Client: What surface does this nanobody cover on its target, a bacterial HEPN domain-containing protein?

Target: MMPHEEWLIKAEHDLQAAVMLKSNSNLLDTSVYHTQQCAEKALKAFLVYHKREIEKTHHLKPLLDACSAIDHEFFILKKDVIFLSPFAAEFRYPGECLIPDESDVMSAITSAEKILYFIKRKFL

Starting nanobody: QVQLQESGGGLVQAGGSLRLSCAASGHSLIFFAVGWFRQAPGKEREFVGAIGRVGDSTSYADSVKDRFTISRDNAKNTVYLEMNNLKPEDTAVYYCAASLRVLVDMRYESPDFYWGQGTQVTVSS

Backbone model:
Amino acid sequence: MMPHEEWLIKAEHDLQAAVMLKSNSNLLDTSVYHTQQCAEKALKAFLVYHKREIEKTHHLKPLLDACSAIDHEFFILKKDVIFLSPFAAEFRYPGECLIPDESDVMSAITSAEKILYFIKRKFL
Amino acid sequence: QVQLQESGGGLVQAGGSLRLSCAASGHSLIFFAVGWFRQAPGKEREFVGAIGRVGDSTSYADSVKDRFTISRDNAKNTVYLEMNNLKPEDTAVYYCAASLRVLVDMRYESPDFYWGQGTQVTVSS
Repeated sequence: MMPHEEWLIKAEHDLQAAVMLKSNSNLLDTSVYHTQQCAEKALKAFLVYHKREIEKTHHLKPLLDACSAIDHEFFILKKDVIFLSPFAAEFRYPGECLIPDESDVMSAITSAEKILYFIKRKFL
Repeated sequence: QVQLQESGGGLVQAGGSLRLSCAASGHSLIFFAVGWFRQAPGKEREFVGAIGRVGDSTSYADSVKDRFTISRDNAKNTVYLEMNNLKPEDTAVYYCAASLRVLVDMRYESPDFYWGQGTQVTVSS
């Protein structure tokens, strides 16, 4: 299995986890965390495919910028990346609470799937 | 571009068996959910069954449940439809379809599906 494919499989697992967790109102914050992880891993898959160094960051914007430098169509993902960025676990310290509602979770899943699908098509 | 090619169709007597193959080229099927559909003359194309991505979860239309089995061989980049106890009502052109979407319900056709060209199955009485 190629390295970029390993990243894509992990991204798909994160999206599936987000969908499963959506059904439990006590786990909505965990659900959106996985949507951000899906996007992060999908962007990293593209960089790995193009033999770029993967930045030691969980911030989606630098990853999107690196992808856009290779393929300018990635600008179409800008709004989705901005929306998902706050859901990274590293930005959720005690007292810094992002509490999504069900509508936020649905939107996050939609954005993560859009990013994953867009990137997977680049490998066809 | 992923390209799908069905094979294994033919003429068989009622009660017989056939195995259809859906072979892919141009891309690995590990990222695709794959489904089988069929279209009898003068009828709309209908869902037969599907196998999920990476895993082996399967689903089937009620009319073929317990008679048809779908399997995946990722090493051969191929999905199979094993059809047993065939009936004249199973006569149709059989198509495989693939979807790259993670959140897909293969029971319902989508513009995003990649389609094979079809293979004829004819079940005589």

Consultant: A mostly helical face formed by stretches near both ends of the target chain, mixing hydrophobic and charged side chains. All structures and binding effects here are computed, not measured in a laboratory. Numbering is sequential along each chain, not an antibody scheme.

Client: The binder's Leu100, in CDR3, packs against the target's Tyr117, Lys120, Arg121 and Leu124, and its backbone hydrogen-bonds to Lys120. Real talk, is L100Y bad news for binding?

Consultant: Yes, predicted binding suffers badly. No reliable pose emerges, perhaps because the ring fits poorly where leucine nestles.

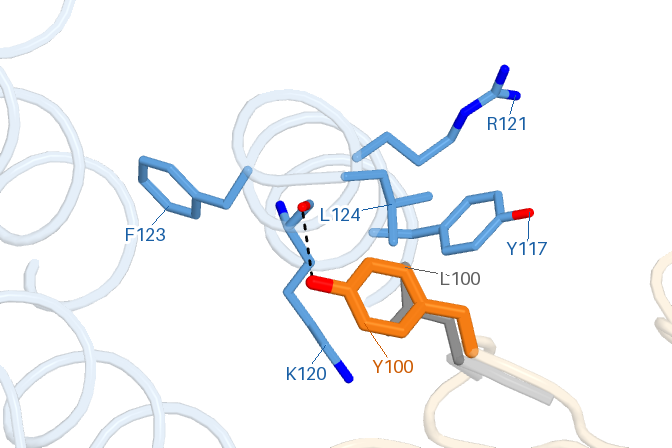
L100Y near the target's Tyr117, Lys120 and Arg121, with the old side chain gray, the new one orange and target residues blue. Only one of the repeated predictions is pictured each time, with dashes for its possible hydrogen bonds; a bond that most other predictions lack is treated as absent in the text.

Client: The binder's Arg101 rests on the target's Tyr117. Tighter or looser binding after R101V?

Consultant: Much looser, as modelled, with no dependable placement. Valine may be too short to cover the tyrosine ring.

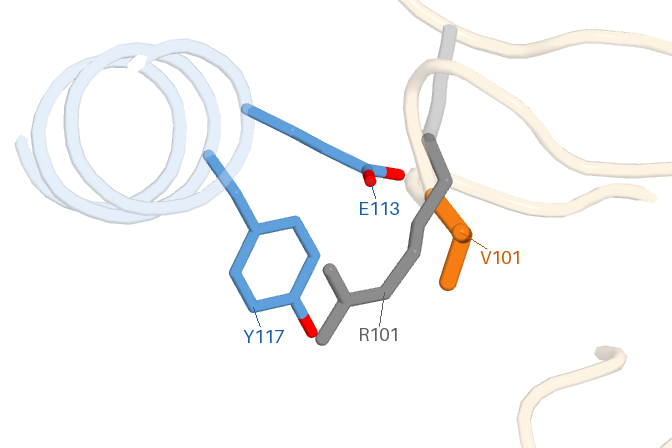
R101V beside the target's Glu113 and Tyr117.

Client: The binder's Phe32 grazes the target's Leu124, while Leu103 packs against the target's Leu15, Val19 and Glu113, with a backbone hydrogen bond to Glu113. Would F32Y/L100Q/R101L/L103V tighten or loosen the grip?

Consultant: Loosen it greatly, by prediction. The pose becomes uncertain, and no single change can be blamed.

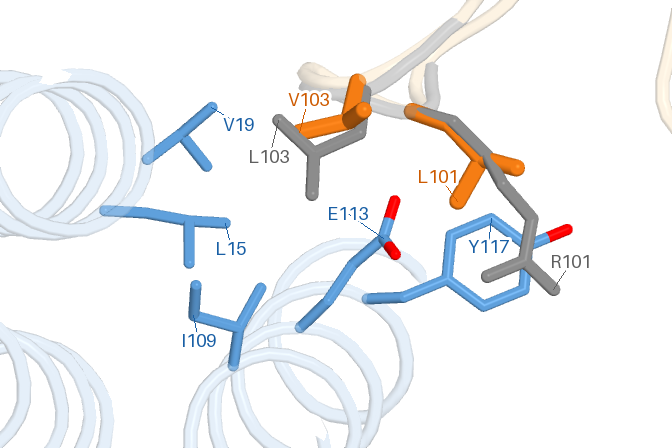
L103V and R101L, overlaid on the earlier pose, near the target's Leu15, Val19 and Tyr117.

Client: In CDR1, the binder's Phe31 lies against the target's Glu5, Leu8, Ile9, Glu12 and Lys120. Does binding get worse or better with the F31L/F32E/L100I/L103A variant?

Consultant: Far worse, the predictions say, and without a convincing pose. Shrinking positions 31 and 103 together could strip away hydrophobic packing.

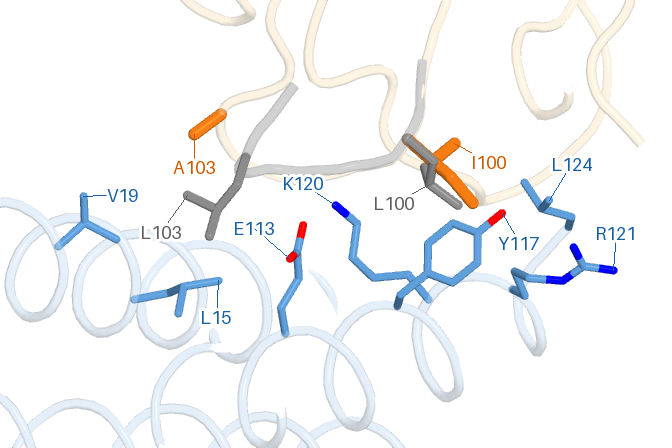
L103A and L100I, overlaid on the earlier pose, near the target's Leu15, Val19 and Tyr117.

Client: The binder's Val102 contacts the target's Glu12 and Leu15. Is F31Y/L100Y/V102I/L103V an upgrade over the parent sequence?

Consultant: No, it's a large predicted downgrade, with no settled pose. L100Y does that alone, so we learn little about the other changes.

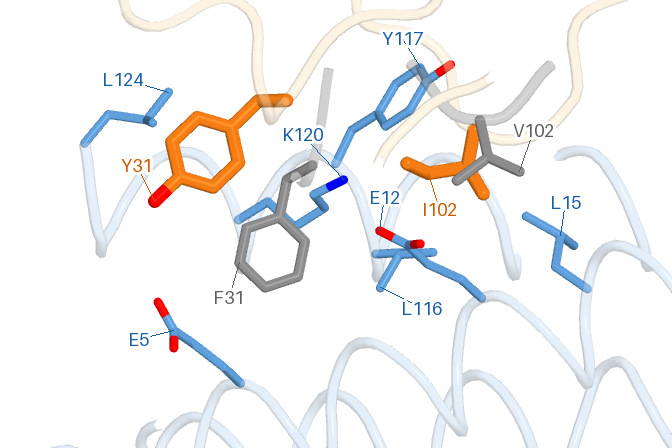
V102I and F31Y near the target's Glu5, Glu12 and Leu15.

Client: In CDR2, the binder's Arg53 forms a salt bridge with the target's Glu12 and sits near its Lys120. Is R53S bad news for binding?

Consultant: No, good news: predicted binding rises. Ser53 hydrogen-bonds to Glu12. The binder's Phe31 gains a backbone hydrogen bond to Lys120, Val54 packs against Glu12, and Val102 reaches the target's Leu116. Relieving repulsion from Lys120 may outweigh losing the salt bridge. R53S enters the parent sequence.

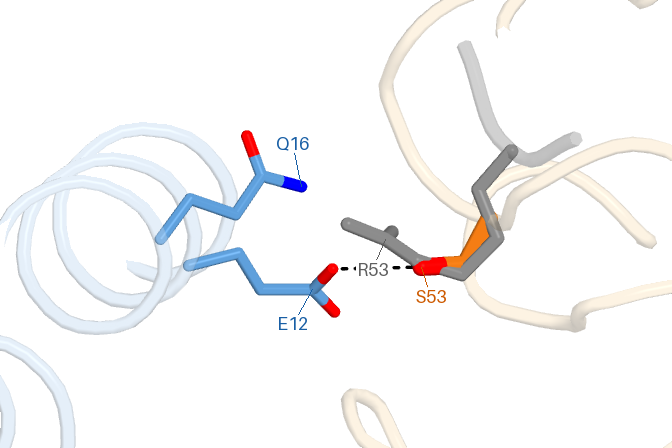
R53S beside the target's Glu12 and Gln16.

Client: The binder's Phe31 now has that backbone bond, plus packing on the target's Glu5, Leu8, Ile9 and Lys120. Tighter or looser after F31K?

Consultant: Looser, in the model. Lysine keeps the backbone bond but loses the packing, suggesting this patch wants a hydrophobic side chain. The binder's Val102 also trades the target's Leu116 for Gln16, and Leu103 loses its hydrogen bond to Glu113.

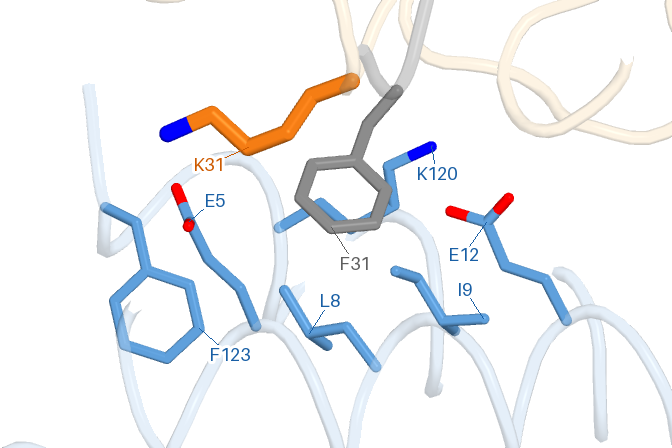
F31K near the target's Glu5, Leu8, Ile9 and Lys120.

Client: The binder's Ser53 bonds to the target's Glu12, Val54 touches Glu12 and His13, and Asp112 skims Tyr117. Would S53R/V54L/L100V/D112E tighten or loosen the grip?

Consultant: Loosen it, the model suggests. Arg53 restores the salt bridge but also the like charge near Lys120. Val100 misses the target's Arg121 and Leu124, Leu54 only brushes Gln16, and Glu112 still skims Tyr117. The binder's Phe31 loses its backbone bond too, so several losses probably add up.

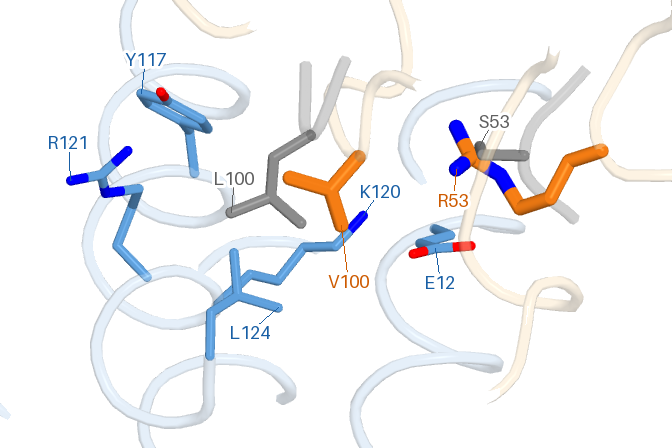
L100V and S53R near the target's Glu12, Tyr117 and Lys120.

Client: The binder's Ile30 lightly touches the target's Met1 and Ile9. Does binding get worse or better with I30F/F31Y/L100F/L103F, which also alters three well-packed residues?

Consultant: Much worse, most likely, since no credible pose is predicted. The added aromatic bulk may crowd the interface.

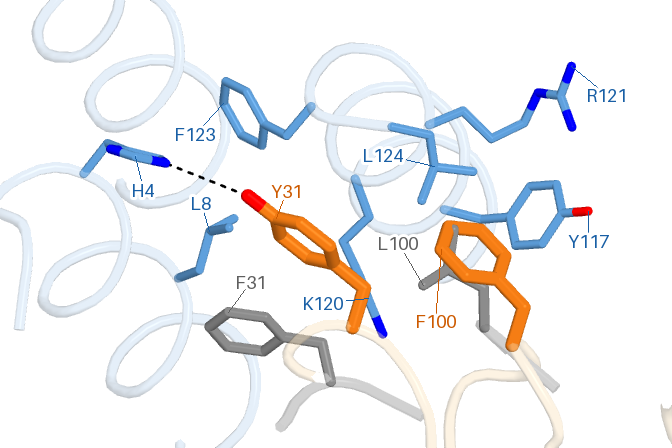
F31Y and L100F near the target's Leu8, Tyr117 and Lys120.

Client: Is I30R, at that same light contact, an upgrade over the parent sequence?

Consultant: Yes, it's a predicted upgrade, and it is carried forward. Arg30 still only grazes the target's Met1 and Ile9, while the binder's Ser53 loses its bond to Glu12 and Val102 leaves Leu116. The contacts don't explain the gain.

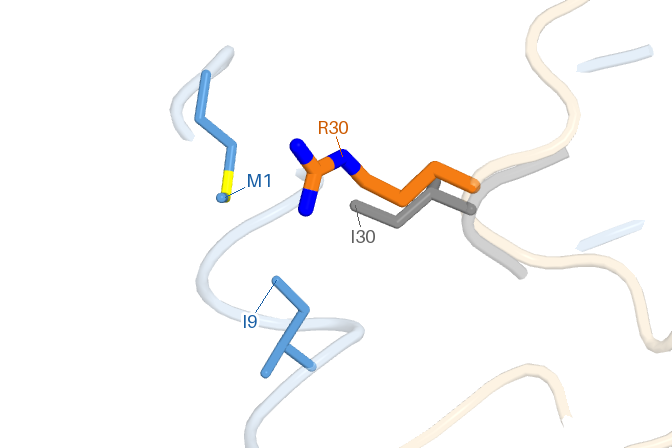
I30R beside the target's Met1 and Ile9.

Client: The binder's Val54 now sits against the target's Glu12 and Gln16. Is V54I bad news for binding?

Consultant: Yes, modelled binding suffers. Isoleucine touches the same residues, so the cause is unclear.

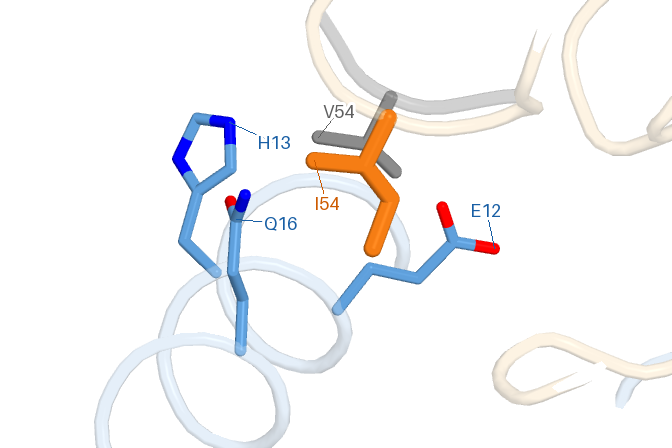
V54I near the target's Glu12, His13 and Gln16.

Client: The binder's His27 leans on the target's Leu124, Ser53 grazes Glu12, and Leu100 and Val102 hold their original contacts. Tighter or looser after H27W/S53Y/L100D/V102R?

Consultant: Looser, by prediction, and in a different pose. Trp27 meets the target's Ile82, Tyr53 its Leu98 and Arg102 its Tyr93. Asp100 hydrogen-bonds to the target's His59 and packs against Ser85 and Pro86. Putting charges in place of hydrophobic CDR3 residues may disfavor the original site.

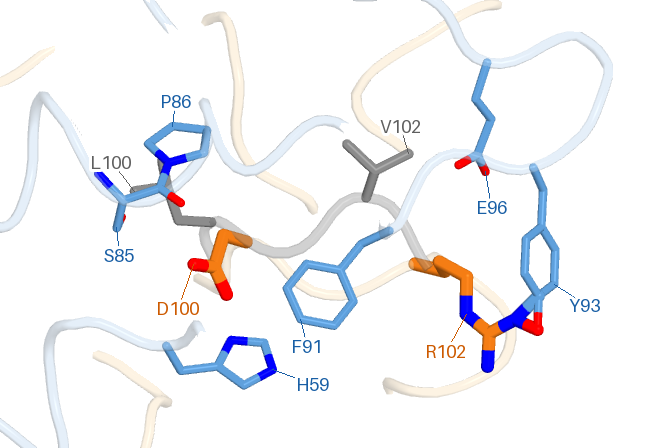
L100D and V102R, with the old binder overlaid on the new pose, near the target's His59, Pro86 and Tyr93.

Client: Would R30M/F31K/V54Y/L100M tighten or loosen the grip? It replaces the binder's lightly touching Arg30 and its packed Phe31, Val54 and Leu100.

Consultant: Loosen it sharply, as computed, leaving no trustworthy pose. F31K is unfavorable alone, though the others may contribute.

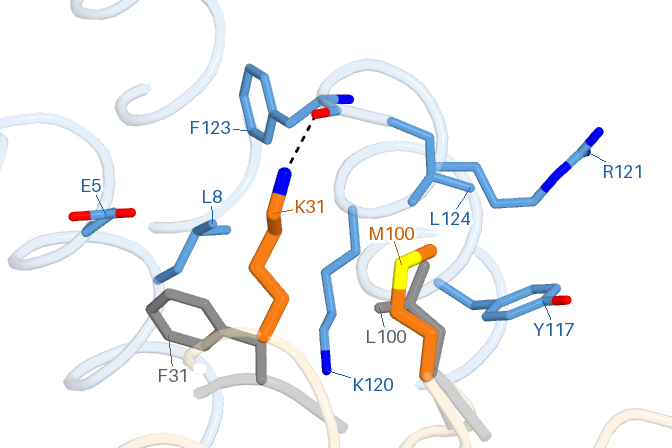
L100M and F31K near the target's Leu8, Tyr117 and Lys120.

Client: The binder's Leu100 still sits among the target's Tyr117, Lys120, Arg121 and Leu124. Does binding get worse or better with L100K?

Consultant: Far worse, in the prediction, which finds no reliable arrangement. Lysine brings positive charge beside Lys120 and Arg121, but uncharged tyrosine also fares badly, so shape probably matters too.

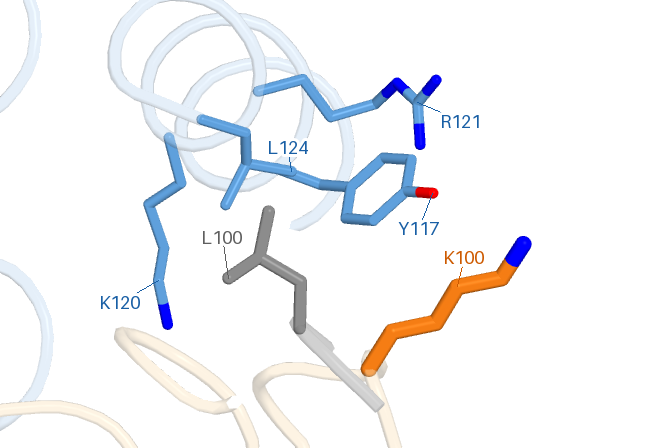
L100K near the target's Tyr117, Lys120, Arg121 and Leu124.

Client: The binder's Arg30 just reaches the target's Met1 and Ile9. Is R30N an upgrade over the parent sequence?

Consultant: No, it's a steep predicted downgrade. Asn30 makes no lasting contact, and the binder's Val54 loses the target's Gln16. Reach may matter here, but such small losses hardly explain the size of the drop.

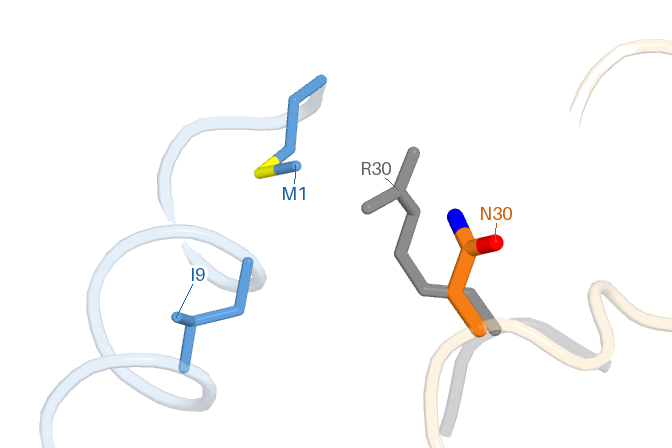
R30N beside the target's Met1 and Ile9.

Client: Back to the binder's Arg101, resting on the target's Tyr117. Is R101I bad news for binding?

Consultant: Yes, binding is expected to suffer. Ile101 keeps the Tyr117 contact, and the binder's Val102 regains the target's Leu116. Taken with R101V, this suggests arginine's length or charge suits a spot beside a tyrosine ring and the target's acidic Glu113.

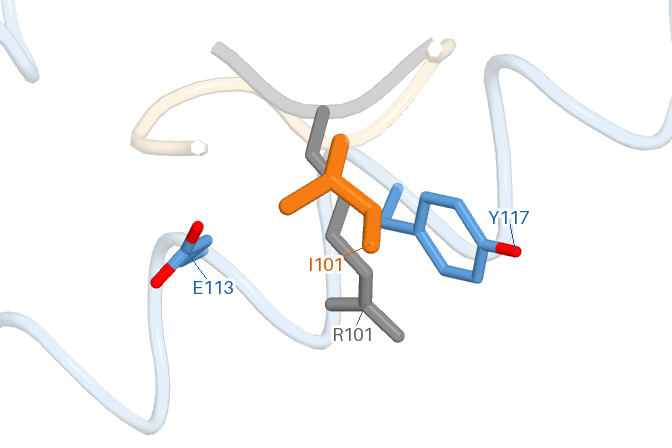
R101I beside the target's Glu113 and Tyr117.

Client: The binder's Val54 packs against the target's Glu12 and Gln16, and Val102 against Glu12 and Leu15. Its Ser99 and Glu109 make no consistent contact. Tighter or looser after V54I/S99N/V102A/E109P?

Consultant: Tighter, as predicted, and all these changes are kept. Ile54 retains valine's partners, and Asn99 and Pro109 stay clear of the target. Ala102 gives up its packing but forms a backbone hydrogen bond to the target's Glu113. A smaller side chain might let CDR3 settle closer, and proline might stiffen it, but none gets individual credit. V54I alone is unfavorable, so context seems to matter.

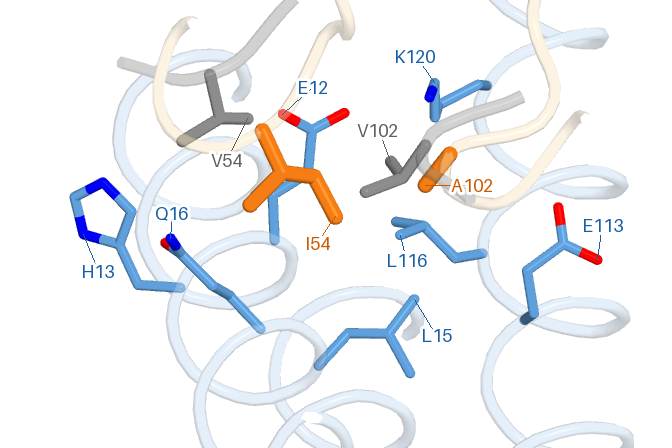
V102A and V54I near the target's Glu12, Leu15, Gln16 and Glu113.

Client: Which design is best overall?

Consultant: That variant, which carries I30R/R53S/V54I/S99N/V102A/E109P relative to the start. Its predicted binding is far better, and its interface is modelled with confidence. There, the binder's Arg30 packs against the target's Ile9, Phe32 joins His27 on Leu124, and Asp112 hydrogen-bonds to Tyr117.

Final nanobody: QVQLQESGGGLVQAGGSLRLSCAASGHSLRFFAVGWFRQAPGKEREFVGAIGSIGDSTSYADSVKDRFTISRDNAKNTVYLEMNNLKPEDTAVYYCAANLRALVDMRYPSPDFYWGQGTQVTVSS

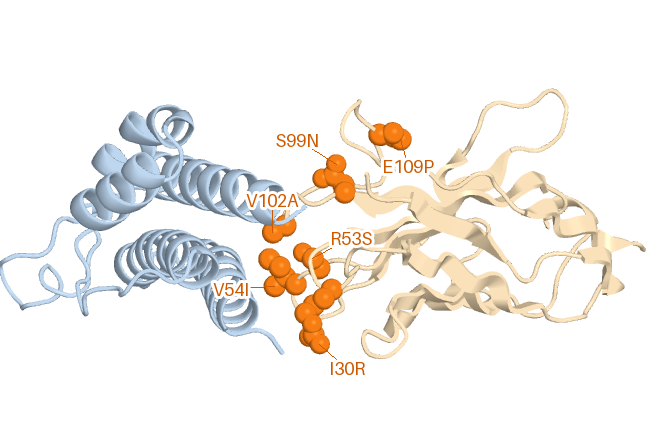
The whole final complex, with the target pale blue, the binder pale orange and side chains that differ from the start as orange spheres.

Client: So what does this target want from a binder?

Consultant: The predictions favor hydrophobic anchors of the right shape. Leu100 fits among the target's Tyr117, Lys120, Arg121 and Leu124, and Phe31 covers its Glu5, Leu8 and Ile9. Both make backbone hydrogen bonds to Lys120. Leu103 covers the target's Leu15 and Val19, though it is never changed alone.

Around those anchors, they favor arginine at binder position 101 against the target's Tyr117, arginine at 30 near its Ile9, and a small neutral serine at 53. Alanine at 102 and isoleucine at 54 are supported only together with Asn99 and Pro109.

They disfavor tyrosine or lysine at binder position 100, lysine at 31, valine or isoleucine at 101, and asparagine at 30. Arginine at 53 is also disfavored despite its salt bridge, probably because the target's Lys120 lies so close.